Mutating an antibody Fv against very short patch repair endonuclease

The starting design is an antibody Fv that sits against a helix of bacterial very short patch repair endonuclease and the arginine-rich loops beside it. Everything said here about structures and binding comes from computational prediction, not measurement.

Target: MNRKRPLVTDPVRSALMKRVRRANTAPEQEVAEILRALGIRMRRNVKGLPGTPDFANKSRKIAIFVHGCFWHGHRGCRYATFPKRNAEFWADKIAANRARDSRKAAALRREGFRVVAVWSCAPRRVAAAVRRLA

Starting design: VH: QVQLQQPGAELVKPGASVKLSCKASGYTFTKYNMHWVKQRPGRGLEWIGRINARIGITAYNEKFKSKATLTVDKPSSTAYMALSSLTSADSAVYYCARMPEFDDDDPEYWGQGTTLTVSS VL: QAVVTQESALTTSPGETVTLTCRSSTGAVANADSVNWVQEKPDHLFTGLIGGDNDRLPGVPARFSGSLIGDKAALTITGGQTEDEAIYFCALERDFTYVFGGGTKLTVL

Predicted structure:
């Protein structure tokens, strides 16, 4: 059991989870459109890769994660502001998510992948991030 | 329904230029690339190039870099291919196509083709 | 400059399984980002069949399947039908650029 404090009531948690889902959907579509426009070939839903990256190219060994700012704790981002109630719970949750992100990236890198992470608040940065891998 | 509308035929003289059109409907034109393909009888298909309808970035087959110029007109959702210095080797059917690029299970769409005849 | 090679012609019969192949002069077809397959029927009717090596595009009958076999790509038609008589092109795709094969004319007798 990795719970240190009781959870916030169901209505508050439900509203936060709705917000997280909506933010992740649109930025992934914007990243896909940018990659298409720049001629950077990636596939979605590539099975058998560690960490289930949002985009991958197996022959060129590139993987891209689109991190929701709220759920992955983007420092200094307005979309990563949480209620002060249950602050320890949220801090522990974000730390666990960041640790999982690091393990996913490490597993992919052990298979020879270059790994890029892009925040959902700034999907246009994917172009520069991928070009830096060249 | 997605449609890519092309004129059926064009007749031009050697040495001239022509601008072939492809009017897209039934989808958001600026979200996708438009591809162009040449078909001559008995010679199969040759990919000419693509253009991104949002930002206008192009890529060309090296064989066609000095022959073809791809453009778009966003307000009319129309892609264009200009062919210059026409010879009888340019007589072919020319297609525009939207290819399945990021979601490999996306539909693939082809125009009906424009038959270009280069004749004196 | 890759040359993509296909059988020029194949003959099959209704109900039989036929396999069309696609190879590259520059090495294994798996070096491309994807291998696509497209069908041409009379009057320039093109229908995309397979994207991403093995993904049937929407509306394509289940008898069509794509695969990578060794250095080649294959389109398999399991239980072919008379309406499958057509020209089949493979295309090697990299960074949304394409190299088409010469096409295979499939006759169904």

Numbering runs sequentially along each chain. Binder residues carry a VH or VL label, and unlabelled residues are the target's.

VH covers the helix, with VH Phe102 of CDR-H3 nestled among Ala32, Leu35, Arg36, Met42 and Phe55. Around it, acidic side chains meet the target's arginines: VH Glu101 pairs with Arg36, VL Glu93 with Arg41, VL Asp53 with Arg43 and VL Asp95 with Arg60. This design is the first baseline, the running best on which new mutations are made and against which they are judged.

The first design combines VH R50F with VL E93V and is predicted to be strongly deleterious. VH Arg50 only grazes Gly39, but VL Glu93 both packs against Arg41 and forms a salt bridge with it. Valine cannot supply that charge, a plausible cost, although the variant has no reliable pose to inspect.

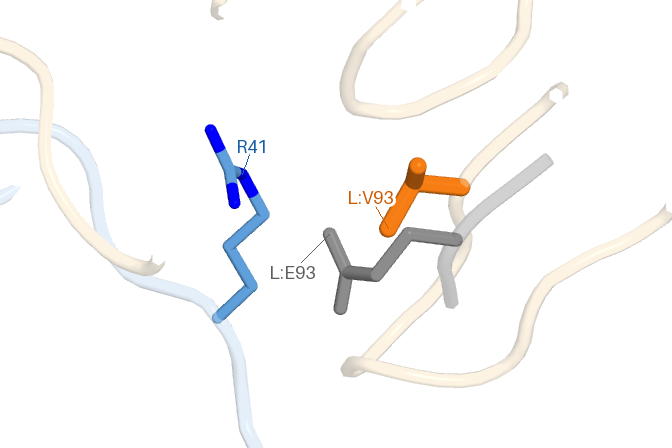
VL E93V beside target Arg41, with the old side chain gray, the new one orange and the target blue. In every panel, a dashed line is a polar contact in that particular model; the text counts only contacts that most of the models share.

VL D33G with VL R94E is far inferior by the score. Glutamate might relieve the repulsion between VL Arg94 and Arg60, but glycine strips the side chain from VL Asp33, which rests on Arg41 and hydrogen-bonds to Asn57 and Ser59. With the new pose uncertain, neither effect can be confirmed.

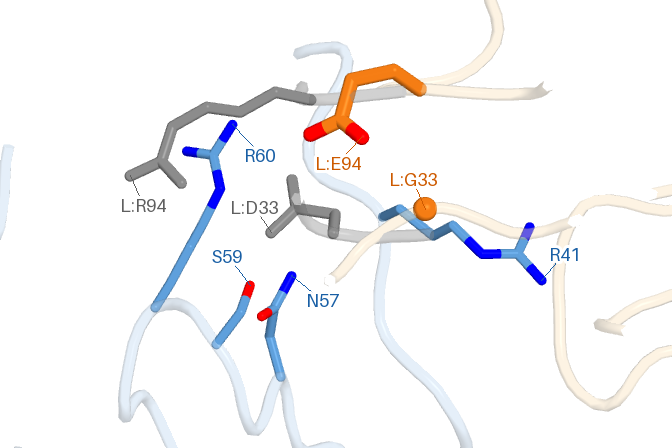
VL D33G and VL R94E with target Arg41, Asn57, Ser59 and Arg60.

Pairing VH R50T with VL S34T is predicted to diminish binding. VH Arg50 only brushes Gly39, as VL Ser34 does Arg41 and Arg43, and the variant cannot be placed confidently. Such faint contacts do not explain the loss.

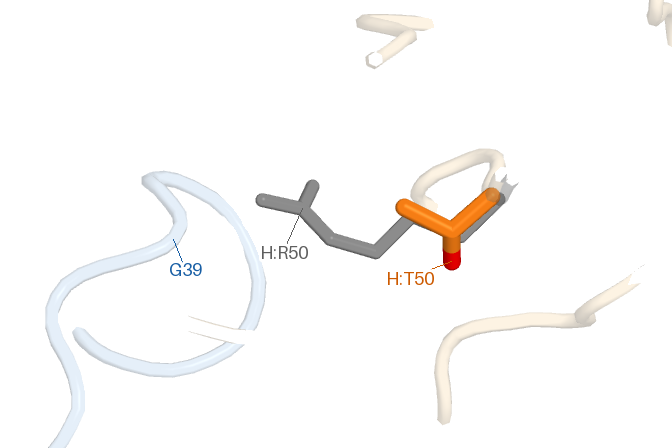
VH R50T near target Gly39, overlaid on the baseline pose.

VL D33E and VL F96Y together are predicted to be deleterious. One lengthens a hydrogen-bonding side chain, and the other adds a hydroxyl to a ring lying against Arg36, Gly39, Ile40 and Arg41. No dependable pose emerges, so perhaps one of these sites has little room even for a conservative change.

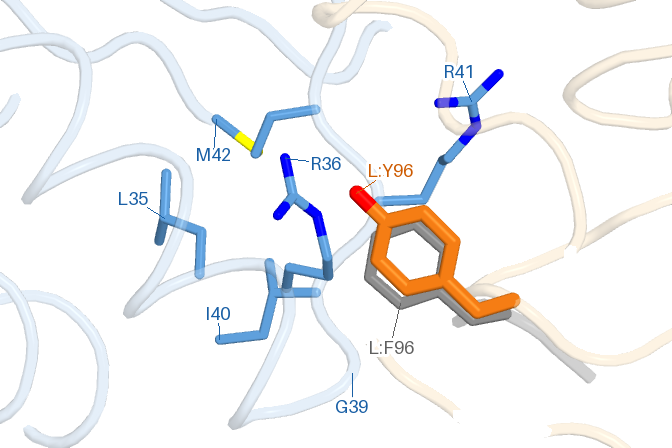
VL F96Y among target Arg36, Gly39, Ile40 and Arg41.

VL S34I with VL D95R is predicted to boost binding. Isoleucine packs against Arg41 and Arg43, which serine hardly reaches, while VL Arg95 gives up the Arg60 salt bridge and lies against Gly39. Elsewhere, VH Pro100 gains a backbone hydrogen bond to Arg41 and VL Asp53 a salt bridge to Lys58, as some VH packing on the helix disappears. Arginine has a hydrocarbon stem as well as a charged tip, which may explain why isoleucine suits this spot, though neither mutation is tested alone. Both enter the baseline.

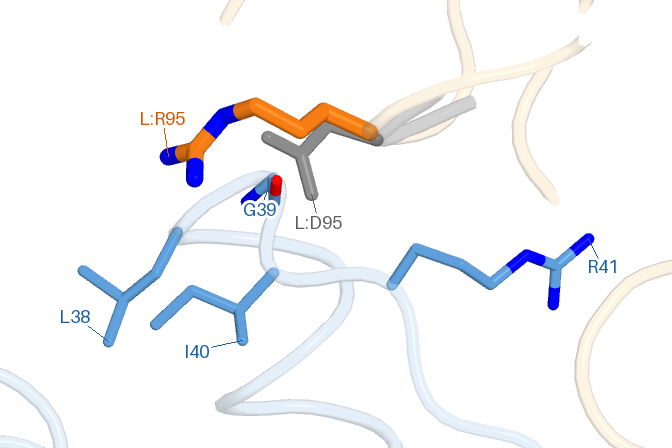
VL D95R near target Gly39, Ile40 and Arg41, with the old binder overlaid on the new pose.

The design carrying VH E101T and VL E93D is superior by the score. The pose shifts: VH Thr101 still packs on Arg36, without glutamate's salt bridge, and now makes a main-chain hydrogen bond with the backbone of Met42. The shorter VL Asp93 pairs with Arg60 instead of Arg41. VH Asn33 and VH Arg50 gain hydrogen bonds to the backbones of Arg36 and Leu38, respectively, while VH Asp104 loses its bridge to Arg43. Shorter side chains may let the Fv settle closer to the target's main chain. Both mutations are carried forward.

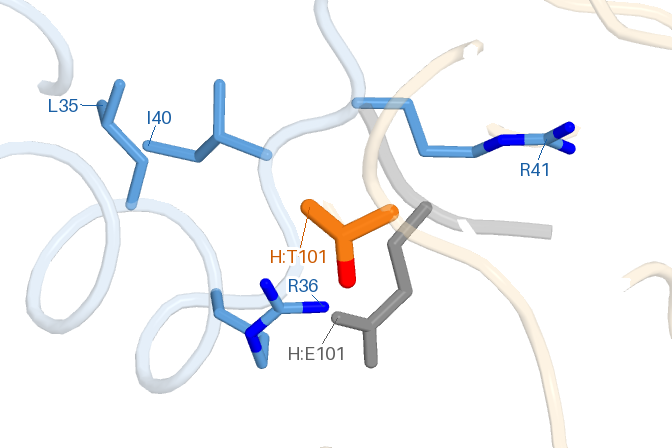
VH E101T with target Leu35, Arg36, Ile40 and Arg41, the old binder overlaid on the new pose.

Introducing VH T101W and VL Y98H is predicted to diminish binding sharply. VL Tyr98 makes only glancing contact with Arg41, whereas VH Thr101 lies right against the target's backbone. Tryptophan may be too bulky there, but the model offers no trustworthy arrangement to check.

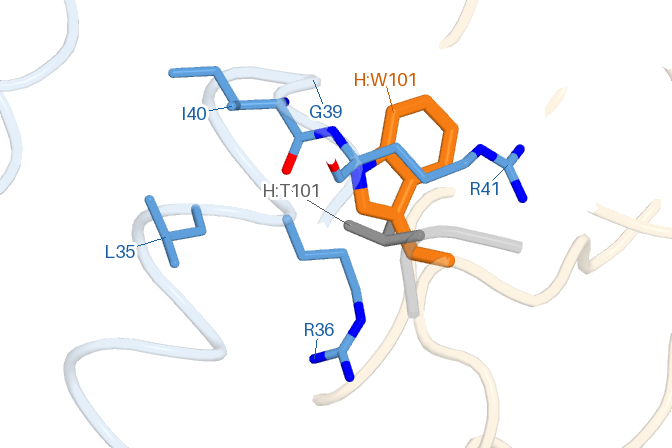
VH T101W among target Leu35, Arg36, Ile40 and Arg41.

VH R50Y with VH P100R scores as far inferior. Tyrosine is unlikely to reproduce the hydrogen bond from VH Arg50 to the Leu38 backbone. Replacing VH Pro100 removes a constraint on CDR-H3 and adds positive charge near Arg41. Either could explain why no convincing pose appears.

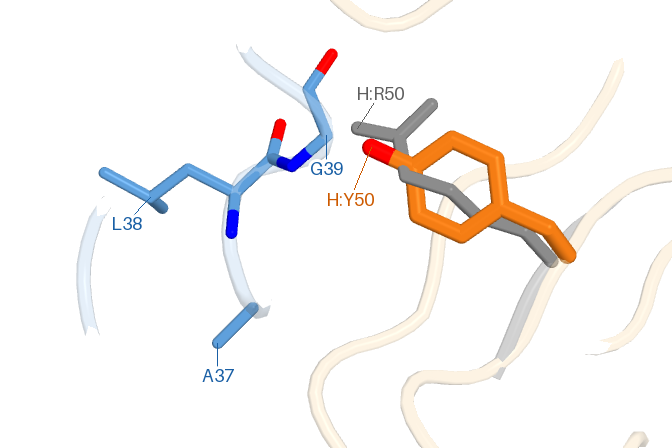
VH R50Y beside target Ala37, Leu38 and Gly39, overlaid on the baseline pose.

The combination of VH D103E and VL F96L is predicted to be highly deleterious. VH Glu103 still touches Arg43 but loses aspartate's salt bridge to it and the hydrogen bond to the Arg44 backbone. VL Leu96 keeps Ile40 but no longer reaches Ala134. Preserving charge or hydrophobicity is apparently not enough when length and shape change.

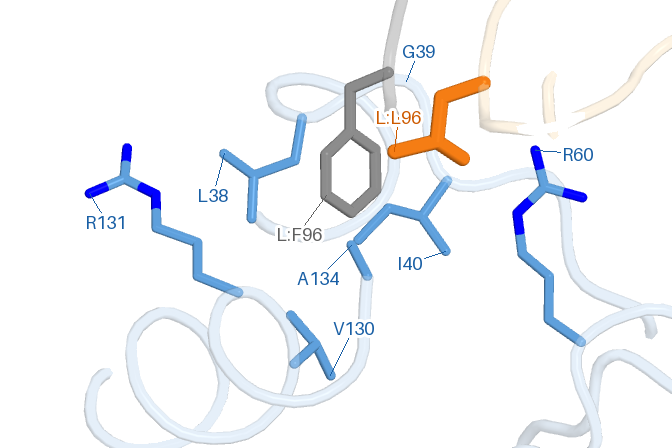
VL F96L with nearby target residues, including Ile40, Arg60 and Ala134.

For VH D104R with VL N31Y, the prediction is greatly diminished binding. VH Asp104 just skims Arg44 and VL Asn31 skims Ser59, so little direct contact is at stake. An arginine facing this basic loop may be repelled, though the variant's placement is too uncertain to say.

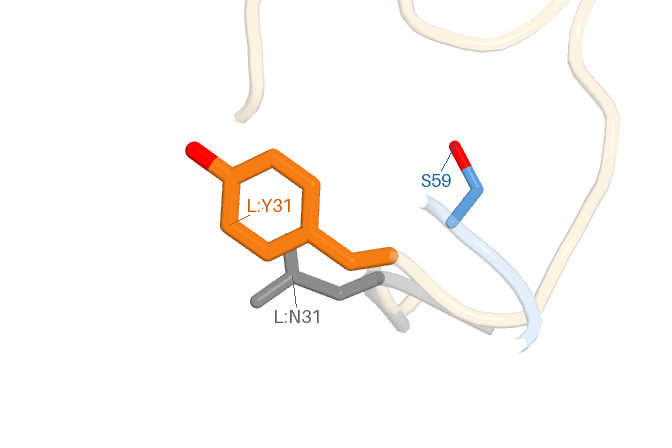
VL N31Y near target Ser59, overlaid on the baseline pose.

VL N31D with VL I34F is predicted to be beneficial. VL Phe34 keeps isoleucine's packing on Arg41 and extends it to Met42, while VL Asp31 trades a faint contact with Ser59 for one with Arg43. A broader nonpolar surface and extra negative charge near the arginines could both contribute. The pair joins the baseline.

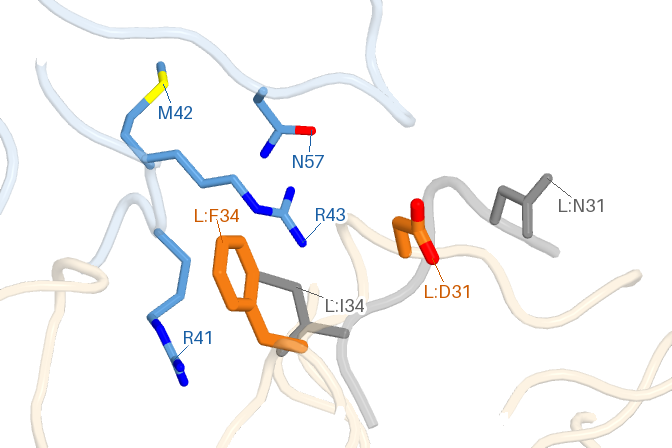
VL I34F and VL N31D with target Arg41, Met42, Arg43 and Asn57, the old binder overlaid on the new pose.

By the score, VH R54K with VH D103S is far inferior. VH Arg54 packs and forms a salt bridge with Glu33, and VH Asp103 holds Arg43 and the Arg44 backbone. Neither replacement keeps a stable contact, although lysine retains the charge, and VH Lys31 also loses its hold on Arg36. Reach and hydrogen-bond geometry probably matter here.

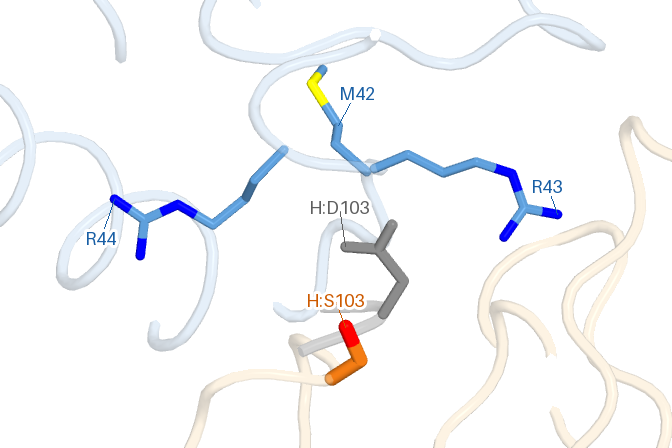
VH D103S beside target Met42, Arg43 and Arg44.

VL F34S and VL R95D, which restore two starting residues, are predicted to be strongly deleterious. VL Asp95 replaces a like-charge approach to Arg60 with a salt bridge, but VL Ser34 gives up the packing on Arg41 and Met42, and VH Arg50 loses its bond to Leu38. The recovered charge pair seems to be worth less than the contacts lost.

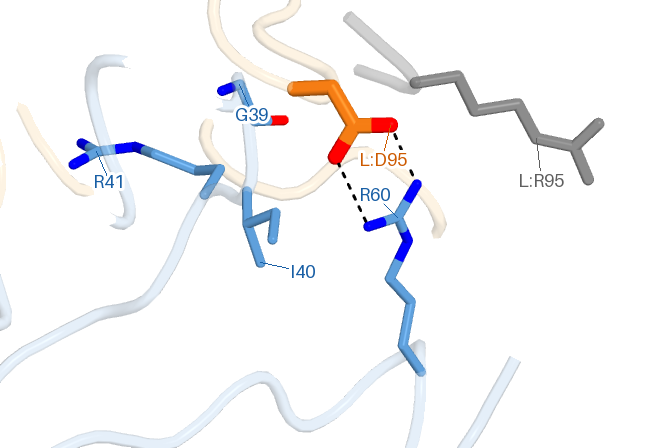
VL R95D with target Gly39, Ile40, Arg41 and Arg60, the old binder overlaid on the new pose.

Combining VH K31D with VH T101E is predicted to diminish binding greatly. Acids near Arg36 look attractive, yet VH Lys31 already packs against it despite their shared charge, and VH Thr101 makes backbone hydrogen bonds with Arg41 and Met42. The mutations may disturb that fit, though the new pose is unresolved.

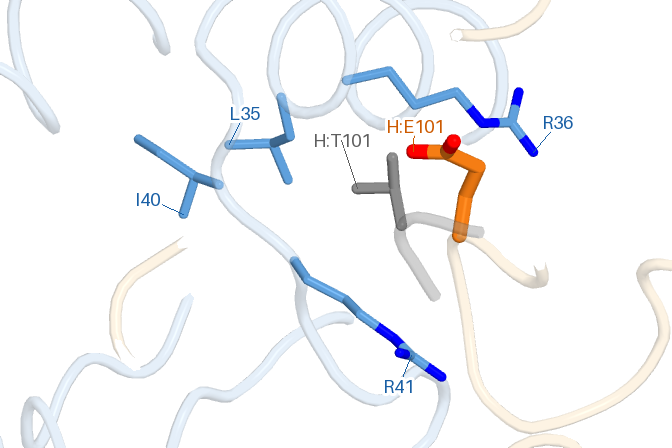
VH T101E among target Leu35, Arg36, Ile40 and Arg41.

The design with VH D104E and VL G51E is much inferior by the score. VH Asp104 now rests against Arg44, and the framework residue VL Gly51 lies at the edge of Arg41. A glutamate in place of glycine may crowd the site despite its complementary charge, but no reliable structure shows this.

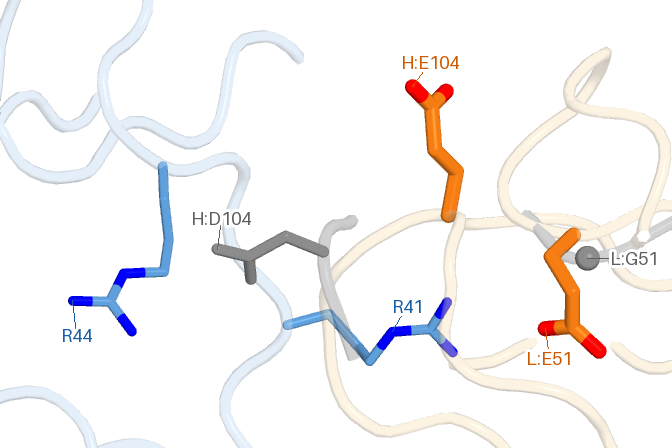
VL G51E and VH D104E with target Arg41 and Arg44, overlaid on the baseline pose.

VH T101E, this time with VL D53E, is predicted to be highly deleterious. VH Glu101 regains its salt bridge with Arg36 but loses threonine's backbone hydrogen bonds with Arg41 and Met42. VL Glu53 keeps the bridge to Arg43 without the packing, and the bond from VH Arg50 to Leu38 disappears. Again, close fit appears to outweigh an added salt bridge.

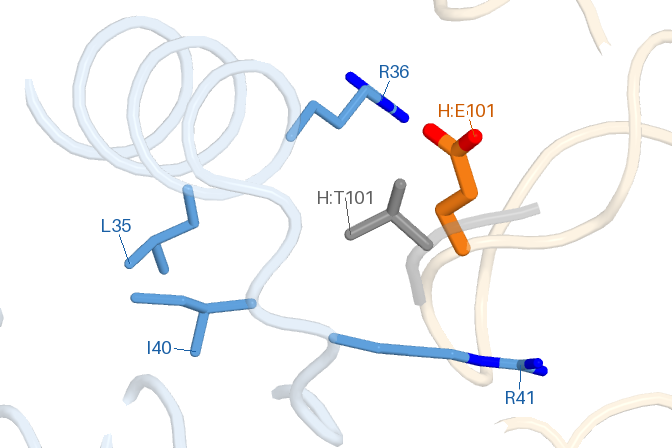
VH T101E beside target Leu35, Arg36, Ile40 and Arg41.

VH T101W with VH F102V is predicted to diminish binding severely. Valine is probably too small to fill phenylalanine's place among Ala32, Leu35, Met42 and Phe55, and tryptophan may disrupt the neighbouring backbone bonds. The model finds no firm pose, and the two effects cannot be separated.

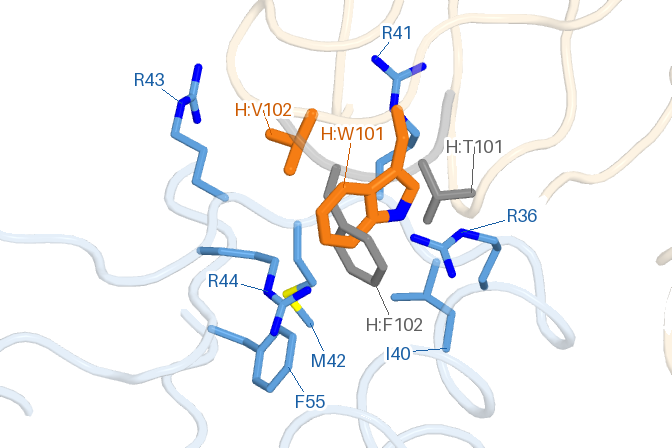
VH T101W and VH F102V near target Arg36, Arg41, Met42 and Phe55, overlaid on the baseline pose.

The best design overall carries VH E101T with VL N31D, S34F, E93D and D95R. It is far superior to the start by the score, and its interface is predicted with confidence.

Final design: VH: QVQLQQPGAELVKPGASVKLSCKASGYTFTKYNMHWVKQRPGRGLEWIGRINARIGITAYNEKFKSKATLTVDKPSSTAYMALSSLTSADSAVYYCARMPTFDDDDPEYWGQGTTLTVSS VL: QAVVTQESALTTSPGETVTLTCRSSTGAVADADFVNWVQEKPDHLFTGLIGGDNDRLPGVPARFSGSLIGDKAALTITGGQTEDEAIYFCALDRRFTYVFGGGTKLTVL

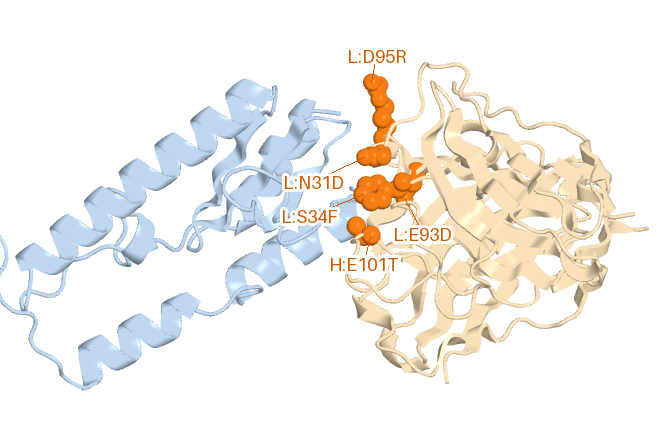
The final complex, with the target pale blue, the binder pale orange and side chains that differ from the start as orange spheres.

The predictions favor a binder that fits closely against the target's helix from Ala32 to Leu38 and the following loop through Arg44. At the centre, they favor an aromatic ring at VH 102 and a compact threonine at VH 101, whose backbone pairs with Met42. Along the helix, VH Asn33 and VH Arg50 hydrogen-bond to the target's main chain, and VH Arg54 pairs with Glu33. The preferred designs also have a large hydrophobic residue at VL 34, with phenylalanine covering Arg41 and Met42, and retain VL Phe96.

Around this core, the predictions favor short acidic side chains: VH Asp103 and VL Asp53 at Arg43, VH Asp104 at Arg44, VH Asp105 at Arg36, and VL Asp93, which pairs with Arg41 in the final complex. They disfavor designs with glutamate or tryptophan at VH 101, aspartates lengthened to glutamate, or a replacement for VH Arg50. Because the mutations come in pairs, these single-position preferences remain inferences. The recurring pattern is that, even on this strongly basic surface, a salt bridge gained at the expense of packing and backbone hydrogen bonds is predicted to be a poor trade.